# Nanobody substitutions at the surface of a DUF4440 protein

The starting design is a nanobody (VHH) that sits against a DUF4440 domain-containing protein from Actinomycetes, using all three CDR loops and part of its framework. Every structure and binding effect described here is computed, not measured.

Target: MTTEIEMTARTPEDLLPLITEAINAGDPSTVVRYFDEEACFVQSDGVRVRGHAALLAMYEQRLALRPEISTHAAKIIRAGDLALVTNVWTTRLRNGEIGGQDLFNGVATMVLRRQDDDSWRILVDDSDS

Starting design: DVQLVESGGGLVQPGGSLRLSCAASGFTKPPDLMGWFRQAPGKEREFIGAIIGGTSGTHYAVSEKGRFTISRDNSKNTLYLQMNSLRPEDTAVYYCAAVVVEYTDPSPTFNDYWGQGTLVTVSS

Predicted complex (target, then binder):
Amino acid sequence: MTTEIEMTARTPEDLLPLITEAINAGDPSTVVRYFDEEACFVQSDGVRVRGHAALLAMYEQRLALRPEISTHAAKIIRAGDLALVTNVWTTRLRNGEIGGQDLFNGVATMVLRRQDDDSWRILVDDSDS
Amino acid sequence: DVQLVESGGGLVQPGGSLRLSCAASGFTKPPDLMGWFRQAPGKEREFIGAIIGGTSGTHYAVSEKGRFTISRDNSKNTLYLQMNSLRPEDTAVYYCAAVVVEYTDPSPTFNDYWGQGTLVTVSS
């Protein structure tokens, strides 16, 4: 009950901290649960990753690097069951000369959609807009 | 023994293009990340972008979006950096890098590999 509340985004504002925690924990299965079943993730090179199976494969590869990410919702605009989020993010790898620096950074434009159970999930993540 | 060897650097005029190559050899498994960095004189090394895992993703520094493209030829184990619309501020030594993660107890080991670099000079 309390644990389920903490793992479920009750408002659009809850989503980024929760998915950030799952990414930093190296848990691709939990990360994917924060996505709508019809979700589309747009990579920085424009490649589109659609649906939970493809998202899981992508996050398994990314989280093998054990990244540390920081996210900040610079803007959240809610309209009914949809929310537009501007996410300013940075990513660093652990250890080593390549790690320990902010290797990846960008601004994502995200659309969140409210689910039948009133939780919020990512419908579109244009990850380097 | 692991080697990363960059090539394709040189002198180019502003607005021009170059394609850099990084030949990788000696890895016992495919790297978890391969990427490009650059270092201009008197500056810290700057990340350009990388490919994570197979061909699943590419990440770029925001300032290079739309000008630089990273690709990989798995059959030749070669990473490429296509640079277009070059500017004098792109003058730097460009380095290929790779990361191999080994899952060891109690925590993973990150092995970083660097090439020797290739010089790109953008000047009129």

Numbering is sequential along each chain and follows no antibody scheme. The binder's Asp32, Leu33, Ile52, Val101 and Phe110 gather around the target's helical Leu65. Framework residues Phe37, Phe47 and Trp114 cover target Ile98, Leu103 and Phe104. CDR2 hydrogen-bonds to target Gln43, Ser44, Gln61 and Arg62, while Asp112 in CDR3 binds the backbone of target Glu97 and Ile98.

## CDR2 hydrogen bonds and the CDR3 edge

The first design changes Ser56 to Thr and Phe110 to Met, and it scores about level with the start. Thr56 trades serine's hydrogen bond to target Gln61 for a backbone bond to Gln43. Met110 still lies against target Leu65 and Arg66 but lacks the ring's contacts with Arg94 and Asn95. A flexible hydrophobic side chain seems adequate here, though the two changes could offset each other. The start remains the current lead.

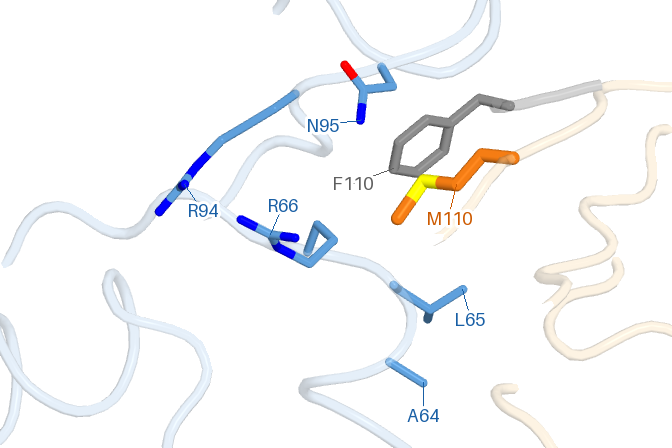
Phe110 to Met, with the old side chain gray, the new one orange, and target residues including Leu65, Arg66, Arg94 and Asn95 blue. Dashes in these pictures mark polar contacts in a single prediction; a bond that most other predictions lack is treated as absent in the text.

With Ser56 to Asn and His59 to Gln, predicted affinity is essentially unchanged. Asn56 only grazes target Gln61, where serine made a hydrogen bond. Gln59 gives up histidine's bond to target Arg62 and its packing against Phe104, and merely brushes Ser44 and Asp45. The contacts do not explain why these losses cost so little. Neither substitution is kept.

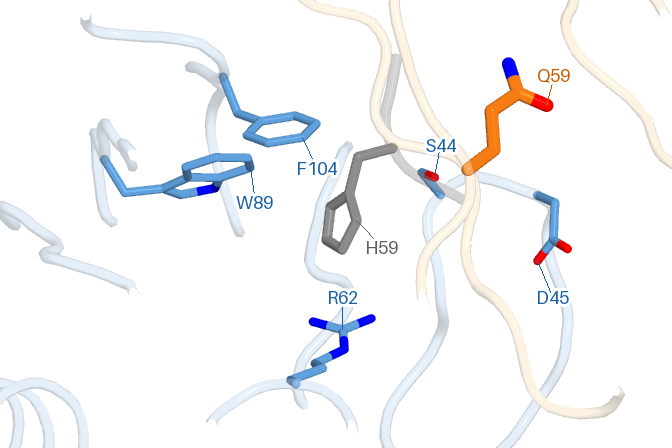
His59 to Gln, shown with target Ser44, Asp45, Arg62 and Phe104.

Combining Ala97 to Leu with Asp112 to Ser is predicted to impair binding. Asp112 rests against target Gly96 and Ile98, and its carboxylate suits the backbone NH groups of that loop. The shorter serine loses both hydrogen bonds and only packs against target Glu97. Leu97 makes no lasting contact, whereas alanine lightly touched target Ile98. The lost bonds are a plausible cause, but this pair cannot apportion the effect, and both changes are dropped.

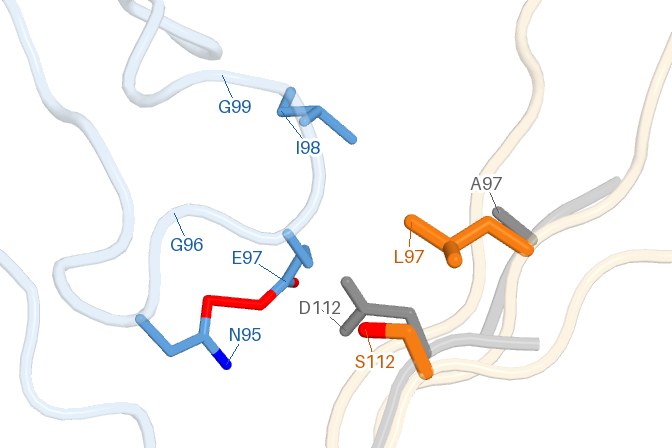
Asp112 to Ser and Ala97 to Leu beside the target stretch from Asn95 to Gly99.

Next come Pro106 to Asp and Pro108 to Phe, and predicted affinity rises. Position 106 has no stable target contact before or after. Position 108 lies against target Arg66 in both designs, but an aromatic ring offers arginine a broader surface and possibly a cation–π interaction. Removing two prolines may also let CDR3 settle differently.

Elsewhere, binder Thr55 gains hydrogen bonds to target Gln61, and Ser56 gains one to the backbone of target Met58, while CDR3 loses some packing against target Ala64 and Leu65. Neither substitution can take the credit alone, and both carry forward in the current lead.

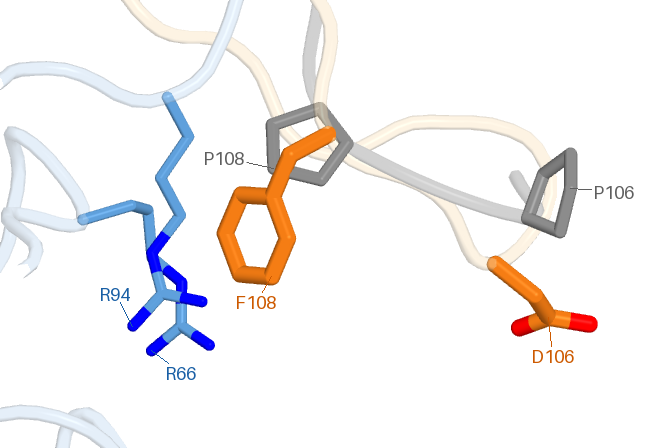
Pro108 to Phe and Pro106 to Asp, with target Arg66 and Arg94.

## The CDR2 turn and the patch around target Leu65

Changing Gly53 to Ala is predicted to destabilize the complex severely. Gly53 hardly contacts target Gln61, and the alanine design cannot be placed reliably, so there are no new contacts to compare. The turn may need a backbone conformation that favors glycine, or it may lack room for a methyl group. Gly53 stays.

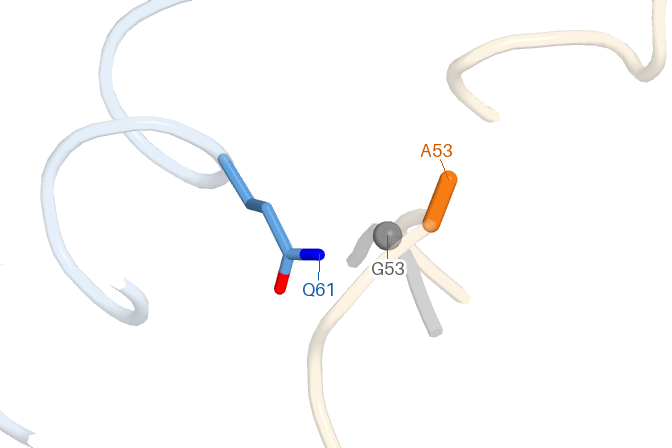
Gly53 to Ala near target Gln61.

A design carrying Thr58 to Ser and Phe108 to Glu scores about the same as the current lead. Thr58 only skims target Ser44 and Asp45 in that lead, while Ser58 makes a backbone hydrogen bond to target Gln43. Glu108 remains against target Arg66, where opposite charge might make up for the missing ring. Other contacts shift in both directions, and the pair is not adopted.

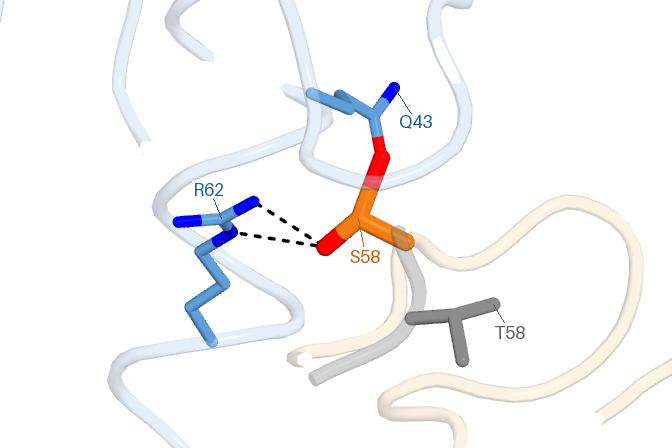
Thr58 to Ser near target Gln43 and Arg62, with the old binder laid onto the new pose.

When Asp32 goes to Phe and Val99 to Arg, predicted affinity falls sharply. In the current lead both original residues touch target Leu65, and Val99 also meets target Ile98. The variant has no trustworthy bound arrangement. A long, charged arginine probably fits poorly between two aliphatic side chains, although the bulk of Phe32 could also be responsible. Both are discarded.

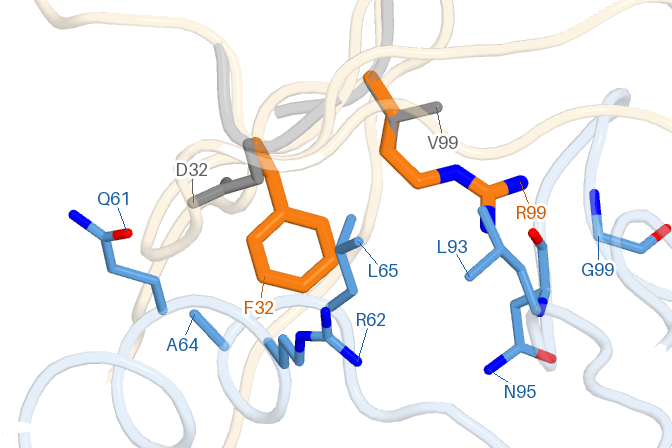
Val99 to Arg and Asp32 to Phe overlaid on the earlier pose, with target residues including Gln61, Leu65 and Leu93.

On its own, Gly57 to Ile is computed to be strongly unfavorable. The glycine backbone hydrogen-bonds to target Gln43, and with isoleucine the model finds no convincing placement. A branched side chain likely crowds this close approach or distorts the turn, so the current lead keeps Gly57.

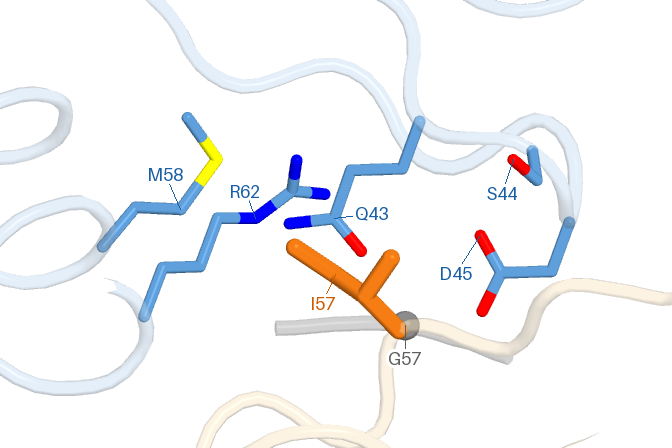
Gly57 to Ile superimposed on the earlier pose, among target Gln43, Ser44, Asp45, Met58 and Arg62.

Substituting Gly54 to Thr together with Thr58 to His leaves predicted binding about where it was. Both positions go from glancing contact to definite interactions: Thr54 hydrogen-bonds to target Gln61, and His58 bonds through its backbone to target Ser44 and leans on Asp45. However, binder Ser56 loses its bonds to target Met58, Gln61 and Arg62. The loop appears to exchange one set of bonds for another, and the current lead stands.

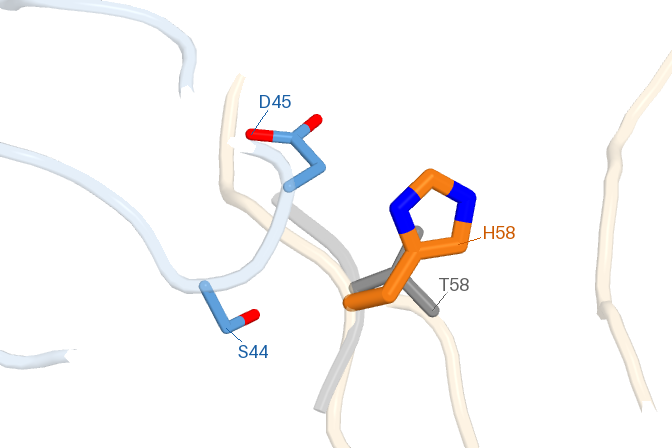
Thr58 to His beside target Ser44 and Asp45.

The design with Thr55 to Arg and His59 to Tyr scores far below the current lead. Before the change, Thr55 hydrogen-bonds to target Gln61 through backbone and side chain, and His59 bonds to target Ser44 while resting on Phe104. Afterward the binding geometry is too uncertain to interpret. Both replacements are larger and either might overfill its site. Neither is retained.

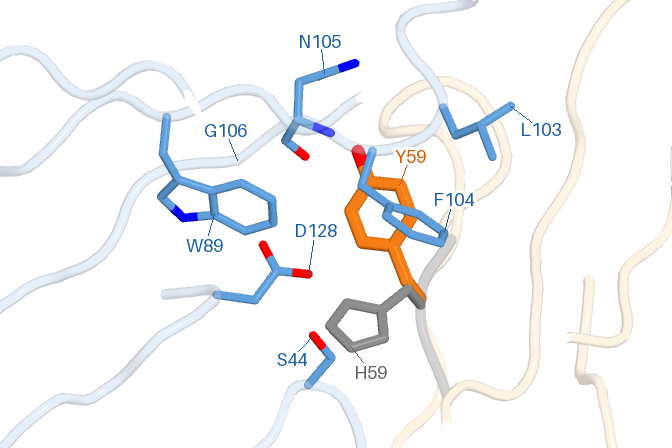
His59 to Tyr placed on the earlier pose, with target residues including Ser44, Trp89 and Phe104.

## The base of CDR3 and target Ile98

Ala97 to Leu, this time alone, is predicted to impair binding. Leucine touches target Ile98 as faintly as alanine does, but other contacts change. Binder Asp112 loses its packing against target Gly96 and its bond to the Glu97 backbone, and binder Phe110 shifts from target Asn95 to Leu65. The extra bulk plausibly displaces CDR3 from the target loop, and Ala97 stays. It follows that the earlier paired loss cannot be pinned on Asp112 to Ser.

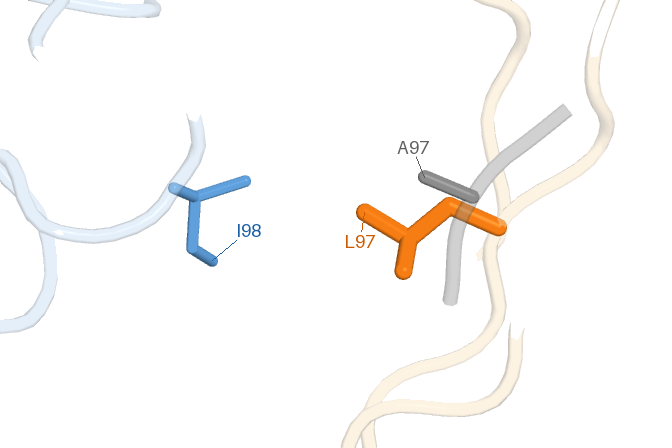
Ala97 to Leu next to target Ile98.

## CDR2 along the helix at target Gln61

Ser56 to Gly is predicted to stabilize the complex. The serine side chain's bonds to target Met58 and Gln61 disappear, but the glycine backbone bonds to both Gln61 and Arg62. Binder Thr55 gains a bond to the backbone of target Ala57. Against that, binder Gly57 loses its bond to target Gln43, and Asp112 comes near the like-charged target Glu97.

Threonine and asparagine at position 56 brought no net gain in their paired designs, which fits the idea that backbone freedom matters more here than a polar side chain. This design becomes the current lead.

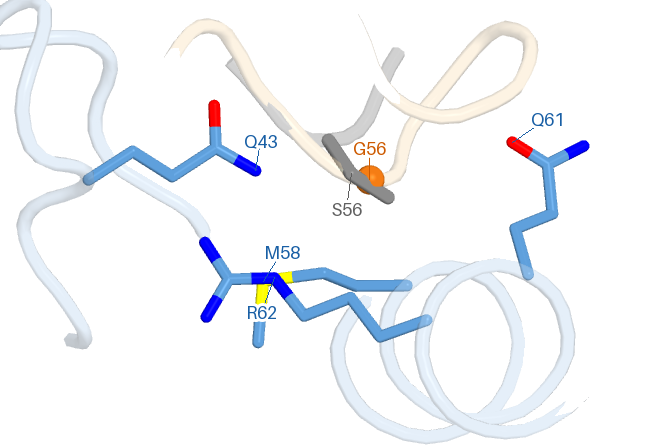
Ser56 to Gly, with target Gln43, Met58, Gln61 and Arg62.

Adding Thr55 to Leu and Ser107 to Thr is predicted to improve binding. Leu55 keeps the backbone bonds to target Gln43 and Gln61 and replaces threonine's side-chain bonds with packing against Ala57 and Gln61. The close approach of binder Asp112 to target Glu97 also disappears. Position 107 has no persistent target contact either way, so leucine covering the helix surface is the likelier explanation, though it is not tested alone. Both substitutions join the current lead.

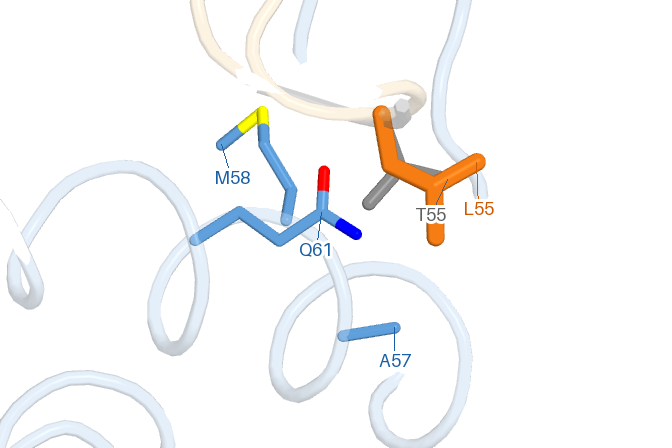
Thr55 to Leu beside target Ala57, Met58 and Gln61.

With Leu33 to Arg and Leu55 to Gly, predicted affinity falls steeply. The current lead has Leu33 against target Leu65 and Leu55 against target Ala57 and Gln61, and the variant yields no dependable model of the complex. Putting a charge in the hydrophobic patch and stripping a side chain from the helix contact could each contribute. Both leucines stay.

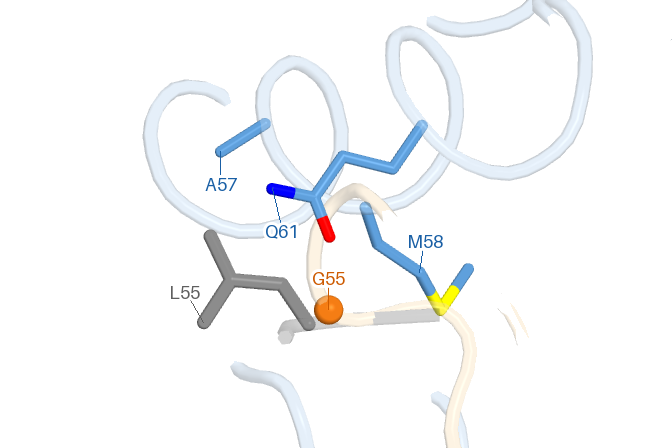
Leu55 to Gly mapped onto the earlier pose, with target Ala57, Met58 and Gln61.

Leu55 to Trp scores below the current lead. Tryptophan preserves the backbone bonds to target Gln43 and Gln61 and still packs against Gln61, but it loses Ala57. Binder His59 gains a bond to target Arg62, evidently without compensating. The broad, rigid indole seems to fit beside the small alanine less well than leucine does, and it is not kept.

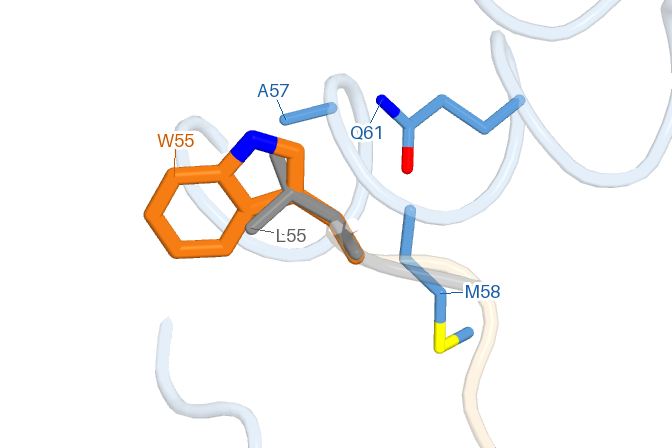
Leu55 to Trp near target Ala57, Met58 and Gln61.

## The whole interface

The best design overall carries Thr55 to Leu, Ser56 to Gly, Pro106 to Asp, Ser107 to Thr and Pro108 to Phe. It scores far above the start, and its interface is predicted with confidence.

Final design: DVQLVESGGGLVQPGGSLRLSCAASGFTKPPDLMGWFRQAPGKEREFIGAIIGGLGGTHYAVSEKGRFTISRDNSKNTLYLQMNSLRPEDTAVYYCAAVVVEYTDDTFTFNDYWGQGTLVTVSS

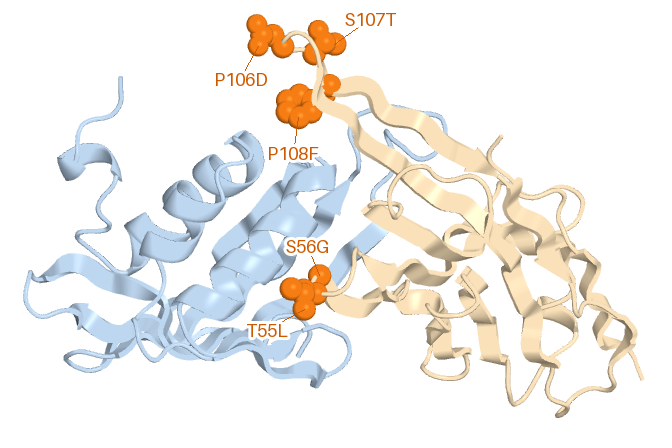
The final complex, with the target pale blue, the binder pale orange and the side chains that differ from the start as orange spheres.

The predictions favor a binder that covers the target's hydrophobic surface. Leu33, Ile52, Val99 and Val101 supply aliphatic side chains around target Leu65, and the aromatic Phe37, Phe47 and Trp114 cover target Ile98, Leu103 and Phe104. At the edge, binder Asp112 holds the backbone of target Glu97 and Ile98, while Phe108 and Phe110 meet target Arg66. Glu108 and Met110 are each tolerated within a pair of substitutions.

In CDR2, the models prefer glycine at 53, 56 and 57, in a turn that hydrogen-bonds through its backbone, and a medium-sized aliphatic residue at 55. They disfavor tryptophan at 55 and leucine at 97. Arginine at 33, 55 or 99 also looks risky, although each appears only alongside a second change. Against this target, predicted binding seems to depend more on how the loops fit than on how many hydrogen bonds they make.